The target was a PadR transcription regulator N-terminal domain-containing protein from Lactobacillaceae.

Target sequence: MNNSQLLKGILEGCVLFVISDGEIYGYELVQKLNKLGFTDLIGGTVYPLLQKLEKRGDLSSQRKPSSEGPSRKYYSLTTQGRKQMTEFADQWQSLELVVNQIISRKGEQDD

Starting antibody Fv, numbered sequentially along each chain: VH: EVQLVESGGGLVQPGGSLRLSCAASGYTFRKFEMHWVRQAPGKGLEWVGYNYQRISITNYNEKFKGRFTISSDKSKNTAYLQMNSLRAEDTAVYYCSREIGSGALDYWGQGTLVTVSS VL: DIQMTQSPSSLSASVGDRVTITCRASQAINKYLAWYQQKPGKAPKLLIYSASNLHTGVPSRFSGSGSGTDFTLTISSLQPEDFATYYCQEVLRLPITFGQGTKVEIK

Predicted complex (target, then binder):
């Protein structure tokens, strides 16, 4: 199932939320998003998003050595990113109420 | 007027527990992060963690994970700090403080003293 | 974690003196820095946010400057009510960290 069009507007917020649990590198983030229900999401979508969020100042990154290969780029939330995450959640809660009200109007009209 | 009032401090033995409360008034509680900061006697300031009530987000200074739990009550405009397995080094004045968009803490409560001693 | 180092740890000054307190971050924090004043037995009070912006009600004798790793709080003409301990705080990311404090004492 391809939900990319439906999710296009909310993916940034979801990524910020997942990173808020603790620093994470790109591959691990893709796996975590897949497990949470974004089953079609791939690195080709996620990695450019991480670069955008870092450039915008929502994320900071640090390379850490790895005993089993090249160093890994770990991302963490900045204060700006934390504010964007909470603003997204506030916006989503408002949108959720509106969408649910619109969907339930079919039930009311069928009465 | 913004007001923050901490309560629940007191004397407790090592290994004991306390729950601190931060009652907030004068602003829309759910729209702001509530941070906990502590200060041991004669020492500097140490960040404990925060809660954002609207969506129940918490984050902790790693030093306190597993022993401290931060929460809030939607209906009471109150934040909580549950402290377990208390140690002598946890003796401090505990403050709650409201965070604003710049990351700064603009309003602070008066603090509540927690003393951990046999 | 970002470490904040304040200098000096204490100083003595007279009313009317110009006082300068510095704060250095262990890594670049842009302008994500706040300054607080704390008097004995009282909670801290916000003085400056975003490195240089005065908080509401703070006298204009207080000023902040700096970006990146090196920051300065300046009191242009010290007043009797300014004898206190001052803290810087980085606010770039969690965990939020404070400097160790600078005590400003009467000479």
């Amino acid at each position: 199932m391809n939900n990319s069009q439906l999710l296009k507007g909310i993916l940034e917020g979801c990524v910020l939320f997942v990173i808020s649990d603790g620093e994470i590198y790109g591959y691990e983030l893709v796996q975590k998003l897949n497990k949470l229900g974004f089953t079609d999401l791939i690195g080709g979508t996620v990695y450019p998003l991480l670069q955008k969020l870092e450039k915008r100042g929502d994320l900071s990154s640090q390379r850490k050595p790895s005993s089993e290969g090249p160093s890994r780029k770990y991302y963490s939330l900045t204060t700006q990113g934390r504010k964007q995450m909470t603003e997204f959640a506030d916006q989503w809660q408002s949108l959720e109420l509106v969408v649910n009200q619109i969907i339930s109007r079919k039930g009311e009209q069928d009465d | 007027e913004v007001q923050l009032v901490e309560s629940g401090g007191g004397l407790v033995q090592p290994g004991g527990s306390l729950r601190l409360s931060c009652a907030a008034s004068g602003y829309t509680f759910r729209k702001f992060e509530m941070h906990w900061v502590r200060q041991a006697p004669g020492k500097g300031l140490e960040w404990v963690g925060y809660n954002y009530q609207r969506i129940s987000i918490t984050n902790y200074n790693e030093k306190f994970k597993g022993r401290f739990t931060i929460s809030s009550d939607k209906s009471k405009n109150t934040a909580y700090l549950q402290m377990n397995s208390l140690r002598a080094e946890d003796t401090a004045v505990y403050y709650c403080s409201r965070e604003i968009g710049s990351g700064a803490l603009d309003y602070w409560g008066q603090g509540t003293l927690v003393t951990v001693s046999s | 974690d970002i470490q904040m180092t304040q200098s000096p740890s204490s100083l003595s000054a007279s009313v009317g003196d110009r006082v300068t307190i510095t704060c250095r971050a262990s890594q670049a924090i842009n302008k994500y820095l706040a300054w607080y004043q704390q008097k004995p037995g009282k909670a801290p009070k916000l003085l400056i946010y975003s490195a240089s912006n005065l908080h509401t009600g703070v006298p204009s004798r207080f000023s902040g400057s700096g970006s990146g790793t090196d920051f300065t709080l300046t009191i242009s003409s010290l007043q009797p009510e300014d004898f206190a301990t001052y803290y810087c705080q980085e606010v770039l990311r969690l965990p939020i960290t404070f400097g160790q404090g600078t005590k400003v004492e009467i000479k």

All structures and binding effects described here were computed, and none was tested experimentally.

## Design 1

Heavy R54K + light L92N was predicted to weaken binding. In the parent sequence, heavy Arg54 (CDR-H2) formed a salt bridge with target Asp90 and a hydrogen bond to Gln93. Light Leu92 (CDR-L3) rested against target Thr78 and hydrogen-bonded through its backbone to Thr79. Lysine's fewer hydrogen-bond donors or asparagine's polarity may have hurt, but the variant could not be placed reliably.

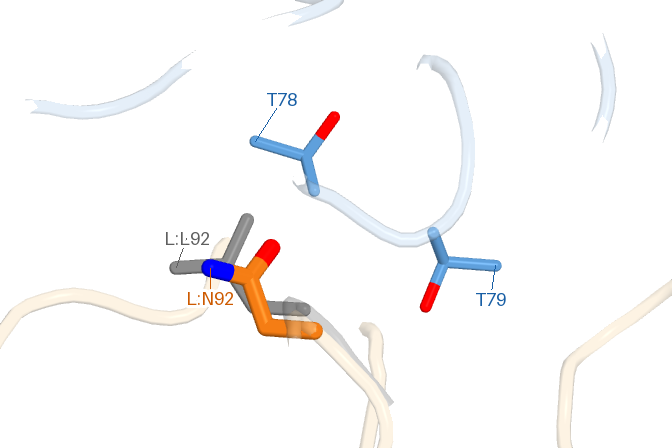
Light L92N near target Thr78 and Thr79, with the old side chain gray, the new one orange and target residues blue. The close-ups each come from a single predicted structure, whose polar contacts are dashed; the text follows the consensus of the predictions, so the two can differ.

## Design 2

Carrying heavy Y52W + heavy G103K, the antibody was probably a weaker binder than its parent. Heavy Tyr52 had lain against helical target Thr86, while heavy Gly103 (CDR-H3) grazed target Thr79. Both substitutions added bulk, so crowding was plausible, although no dependable pose emerged to show it.

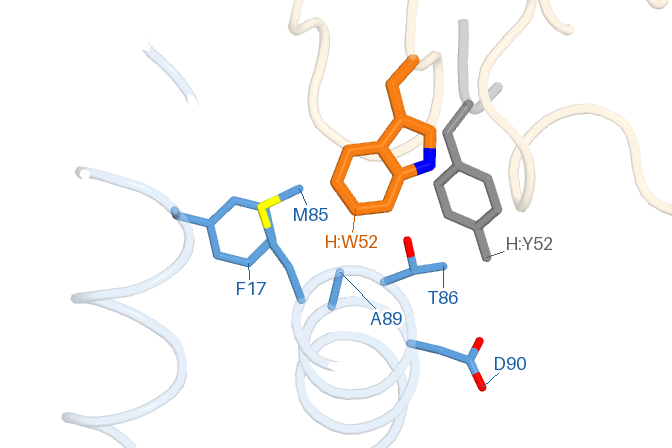
Heavy Y52W with target Phe17, Met85, Thr86, Ala89 and Asp90.

## Design 3

With heavy Y50V + light L92S, the modeled interaction was weaker than the parent's. Heavy Tyr50 had packed against target Arg82, and light Leu92 against target Thr78. The smaller replacements may have given up that packing, but the new contacts were uncertain.

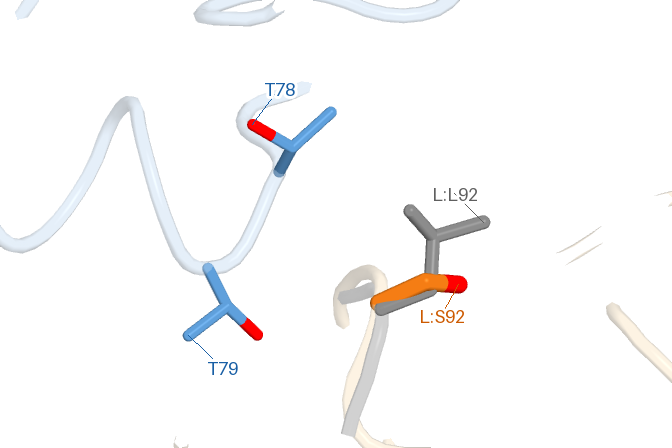
Light L92S beside target Thr78 and Thr79.

## Design 4

Heavy E33D + heavy I100T + light V91I lowered predicted binding. Heavy Glu33 (CDR-H1) had formed salt bridges with target Arg82 and Lys83, heavy Ile100 had brushed that lysine, and the light Val91 backbone had hydrogen-bonded to target Thr79. Aspartate keeps glutamate's charge with less reach, a possible cause that the unresolved pose could not confirm.

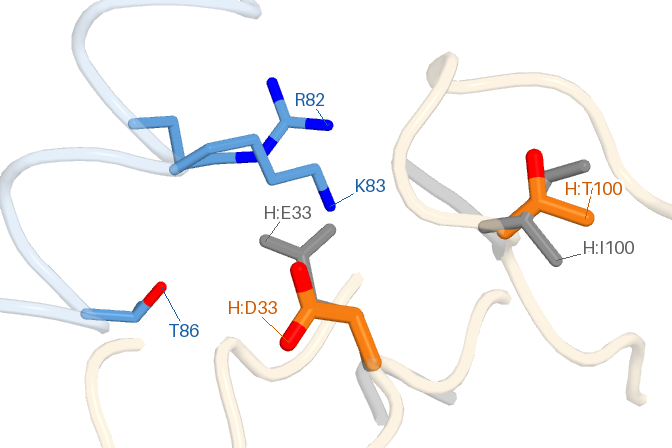
Heavy E33D + heavy I100T, laid onto the parent's pose, with target Arg82, Lys83 and Thr86.

## Design 5

Carrying heavy R54T + heavy I100T + light L94I, the antibody was expected to bind less well. Threonine could not reproduce the salt bridge from heavy Arg54 to target Asp90, and isoleucine reshaped a side chain that had leaned on target Arg82. Without a trustworthy pose, neither explanation could be checked.

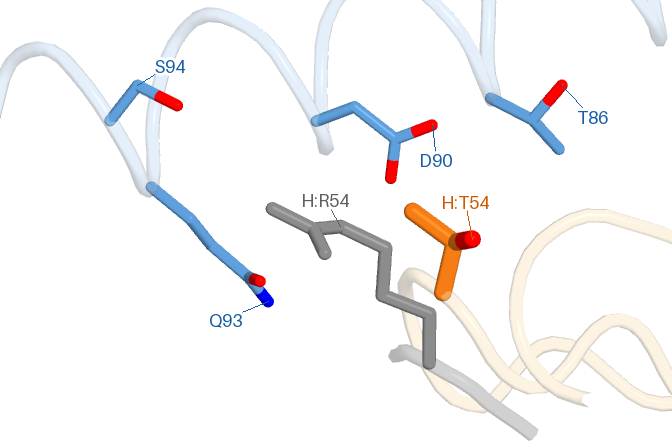
Heavy R54T, laid onto the parent's pose, with target Thr86, Asp90, Gln93 and Ser94.

## Design 6

With heavy Y50W + heavy E99D, the computed interaction fell below the parent's. Heavy Glu99 (CDR-H3) had also paired with target Arg82 and Lys83, and heavy Tyr50 had flanked the arginine. A shorter acid and a larger ring may have disturbed this arrangement, though the binding geometry remained unsettled. The starting sequence was still the parent.

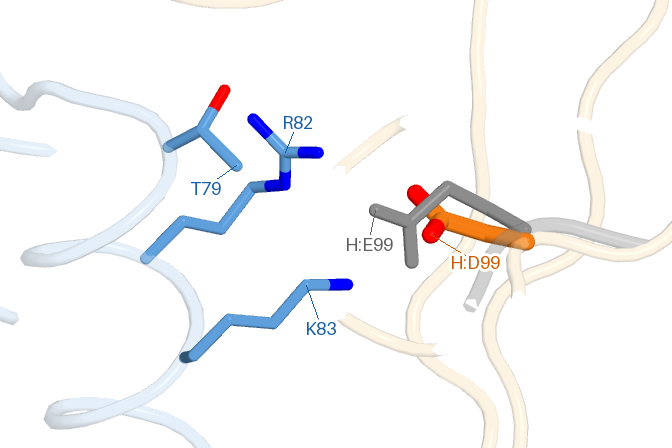
Heavy E99D, laid onto the parent's pose, with target Thr79, Arg82 and Lys83.

## Design 7

Light V91T + light R93I strengthened predicted binding, and both were carried forward. Light Thr91 kept the backbone hydrogen bond to target Thr79. Light Ile93 exchanged arginine's hydrogen bond to target Ser60, on a strand, for packing against Thr78, in a loop. Heavy Asn59 also gained a hydrogen bond to the target Ser20 backbone. Nonpolar contact may have suited Thr78's methyl group, but neither substitution was tested alone.

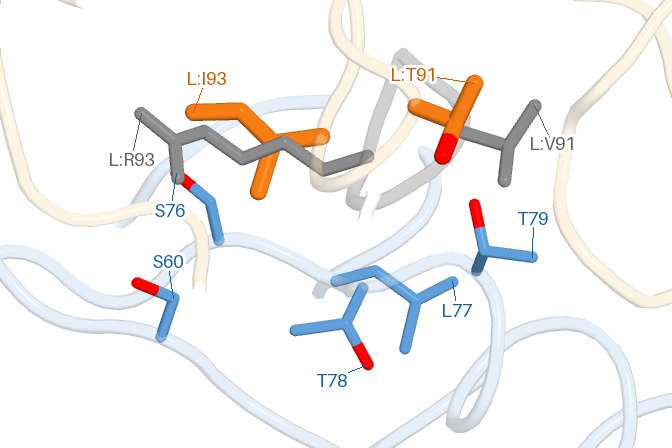
Light R93I + light V91T with target Ser60 and Ser76 through Thr79.

## Design 8

Carrying heavy M34T + light L92Y, the antibody probably bound about as well as its parent, which was retained. Heavy position 34 had no stable target contact with either residue. Light Tyr92 reached target Ser60 as well as Thr78 and added a backbone hydrogen bond to Thr79. Heavy Ile55 lost its packing against target Phe17, possibly offsetting those gains.

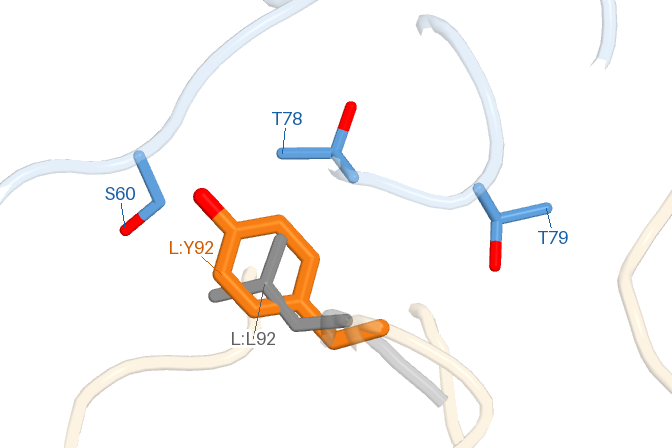
Light L92Y beside target Ser60, Thr78 and Thr79.

## Design 9

With heavy G101S + light L92Y + light I96S, the modeled interaction was stronger, and this became the parent sequence. Light Tyr92 made the same gains as in design 8, this time with no loss at target Phe17. Heavy Ser101 skimmed target Thr79 and Lys83, whereas glycine had reached only Thr79. Light position 96 made no lasting contact before or after. Given design 8, the tyrosine alone could not be credited.

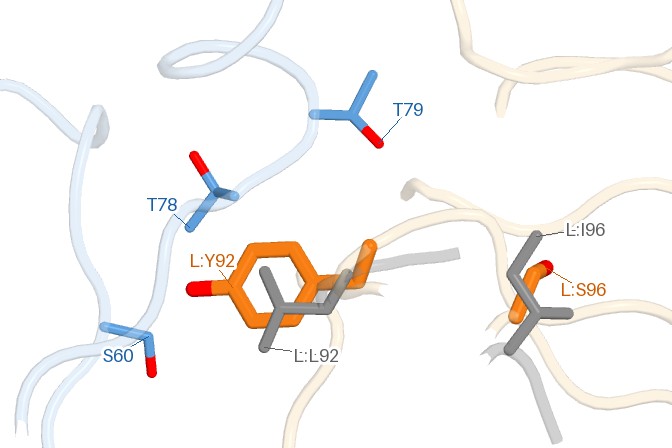
Light L92Y + light I96S with target Ser60, Thr78 and Thr79.

## Design 10

Heavy Y52L + light H55Y left predicted binding about the same and was not kept. Heavy Leu52 only grazed target Met85 and Thr86, where tyrosine had packed on Thr86, but heavy Ile55 gained contact with target Met85, perhaps compensating. Light Tyr92 lost one hydrogen bond to target Thr79. Neither residue at light position 55 (CDR-L2) engaged the target consistently.

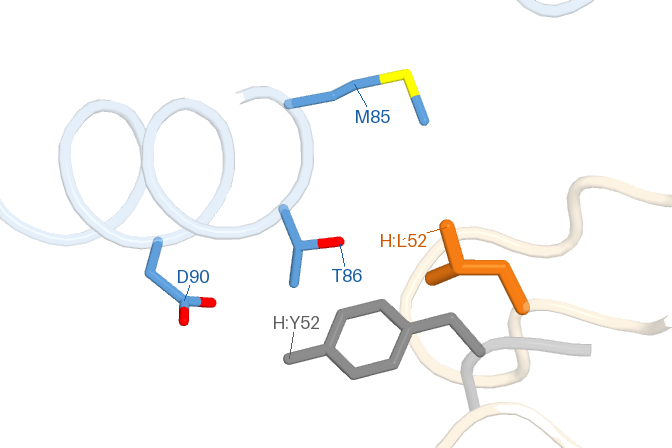
Heavy Y52L near target Met85, Thr86 and Asp90.

## Design 11

Carrying light Y32V + light Y92L, the antibody was probably a weaker binder. Light Val32 (CDR-L1) lost the tyrosine's packing against target Thr79. Light Leu92 kept its backbone bonds and its contact with target Thr78 but no longer reached Ser60. The broad rings may have covered this surface better than aliphatic side chains could.

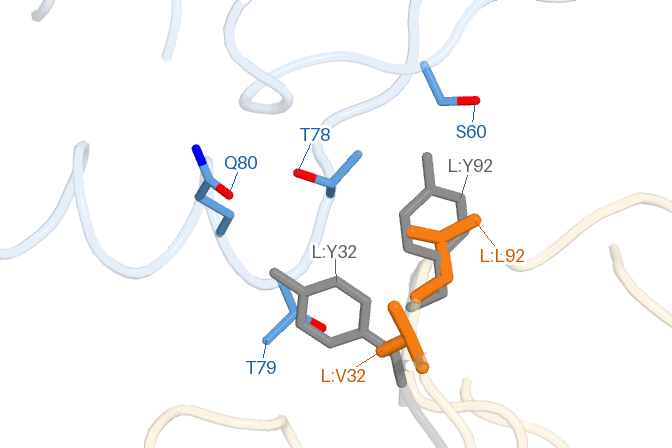
Light Y92L + light Y32V with target Ser60, Thr78, Thr79 and Gln80.

## Design 12

With heavy E33W + light Y32S + light T91S, the predicted interaction was weaker than the parent's. Heavy Trp33 lay against target Arg82 and Thr86 but forfeited both salt bridges. Light Ser32 lost contact with target Thr79, while light Ser91 preserved its backbone bond. Light Tyr92 also lost a hydrogen bond to target Thr79, and light Leu94 its packing on target Arg82. The added aromatic contact apparently could not make up for these losses.

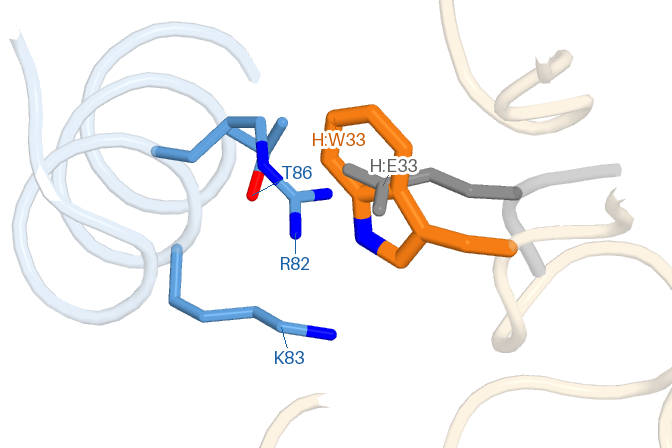
Heavy E33W with target Arg82, Lys83 and Thr86.

## Design 13

Heavy H35Y + heavy N59T reduced predicted binding. Heavy Tyr35 made only marginal contact with target Arg82, where histidine had made no consistent one. Heavy Thr59 lost the hydrogen bond to the target Ser20 backbone, perhaps because its hydroxyl had less reach than asparagine's amide.

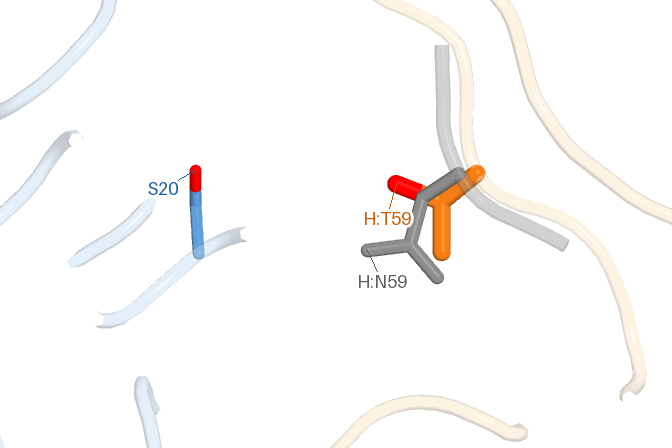
Heavy N59T near target Ser20.

## Design 14

Carrying heavy S101V + light I93L + light L94Y, the antibody was expected to bind far more weakly. Yet heavy Val101 packed against target Lys83, which serine had only brushed, and light Leu93 stayed on target Thr78. Light Tyr94 kept leucine's packing on target Arg82 and added a hydrogen bond to it. These contacts did not explain the large drop.

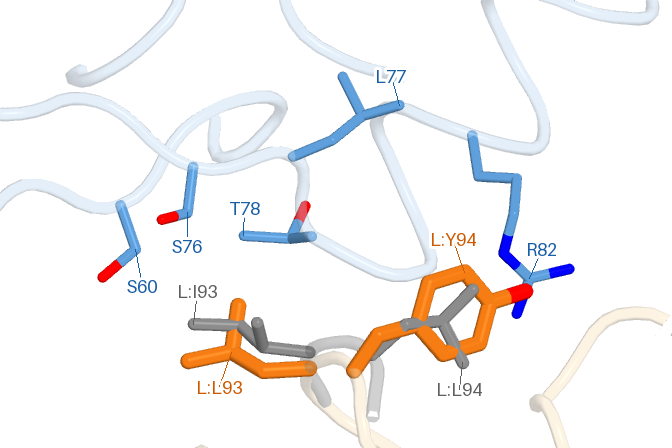
Light I93L + light L94Y with target Ser60, Ser76, Leu77, Thr78 and Arg82.

## Design 15

With heavy K31D + heavy I57V, the computed interaction was stronger, and both were kept. Heavy Val57 stayed against target Phe17 but left Met85, while heavy Ile55 gained packing on target Met85 and Thr86, possibly using the freed space. Heavy Arg54 lost packing against target Asp90 but kept the salt bridge, and light Tyr92 lost one hydrogen bond to target Thr79. Heavy position 31 had no persistent contact either way, so any benefit from its charge reversal was presumably indirect.

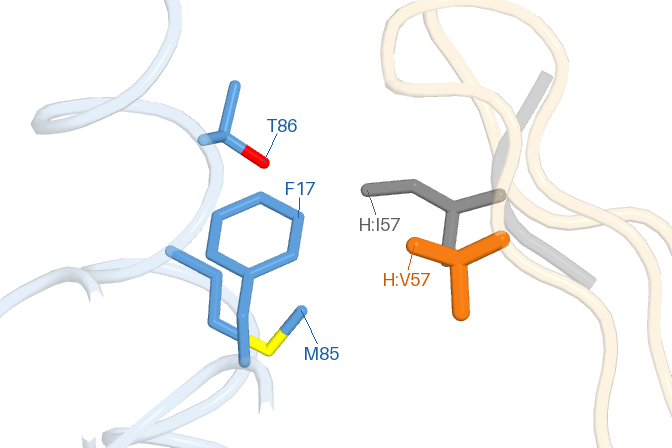
Heavy I57V with target Phe17, Met85 and Thr86.

## What the predictions favored

Design 15 was the best overall, combining heavy K31D + I57V + G101S with light V91T + L92Y + R93I + I96S. It was predicted to bind far better than the start, with moderate confidence in the modeled interface.

Final sequence: VH: EVQLVESGGGLVQPGGSLRLSCAASGYTFRDFEMHWVRQAPGKGLEWVGYNYQRISVTNYNEKFKGRFTISSDKSKNTAYLQMNSLRAEDTAVYYCSREISSGALDYWGQGTLVTVSS VL: DIQMTQSPSSLSASVGDRVTITCRASQAINKYLAWYQQKPGKAPKLLIYSASNLHTGVPSRFSGSGSGTDFTLTISSLQPEDFATYYCQETYILPSTFGQGTKVEIK

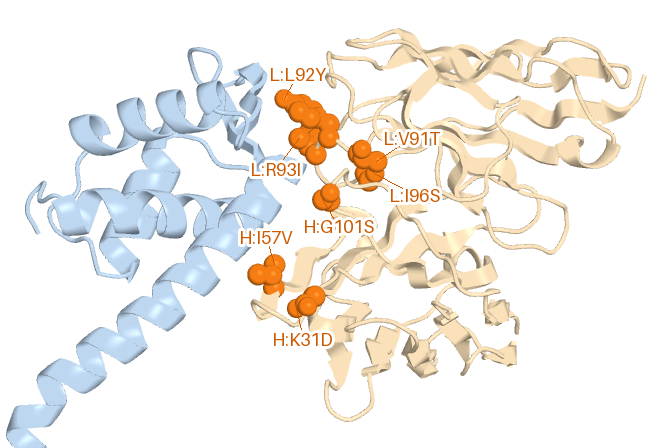
The whole final complex, with the target pale blue, the binder pale orange and side chains differing from the start as orange spheres.

Substitutions always came in groups, so preferences at single positions were inferences. At the target's basic helical pair, Arg82 and Lys83, the predictions favored long acidic side chains at heavy 33 and 99, with heavy Tyr50 and light Leu94 packed against the arginine. Heavy Arg54 supplied the opposite charge for target Asp90.

The target patch of Phe17, Met85, Thr86 and Ala89 suited aliphatic packing from heavy Ile55 and Val57. Heavy Tyr52 packed on and hydrogen-bonded to target Thr86, though a design with leucine there fared similarly. Heavy Asn59 offered an amide to the target Ser20 backbone.

Around target Ser60, Thr78 and Thr79, the models favored backbone hydrogen bonds from light 91 and 92, tyrosines at light 32 and 92, and isoleucine at light 93.

The predictions argued against shortening or removing the interface glutamates, shrinking light Tyr32, or replacing heavy Tyr50, Arg54, Asn59 or light Leu94, even with similar residues. Every design that introduced tryptophan fared worse, and extra contacts alone did not reliably improve predicted binding.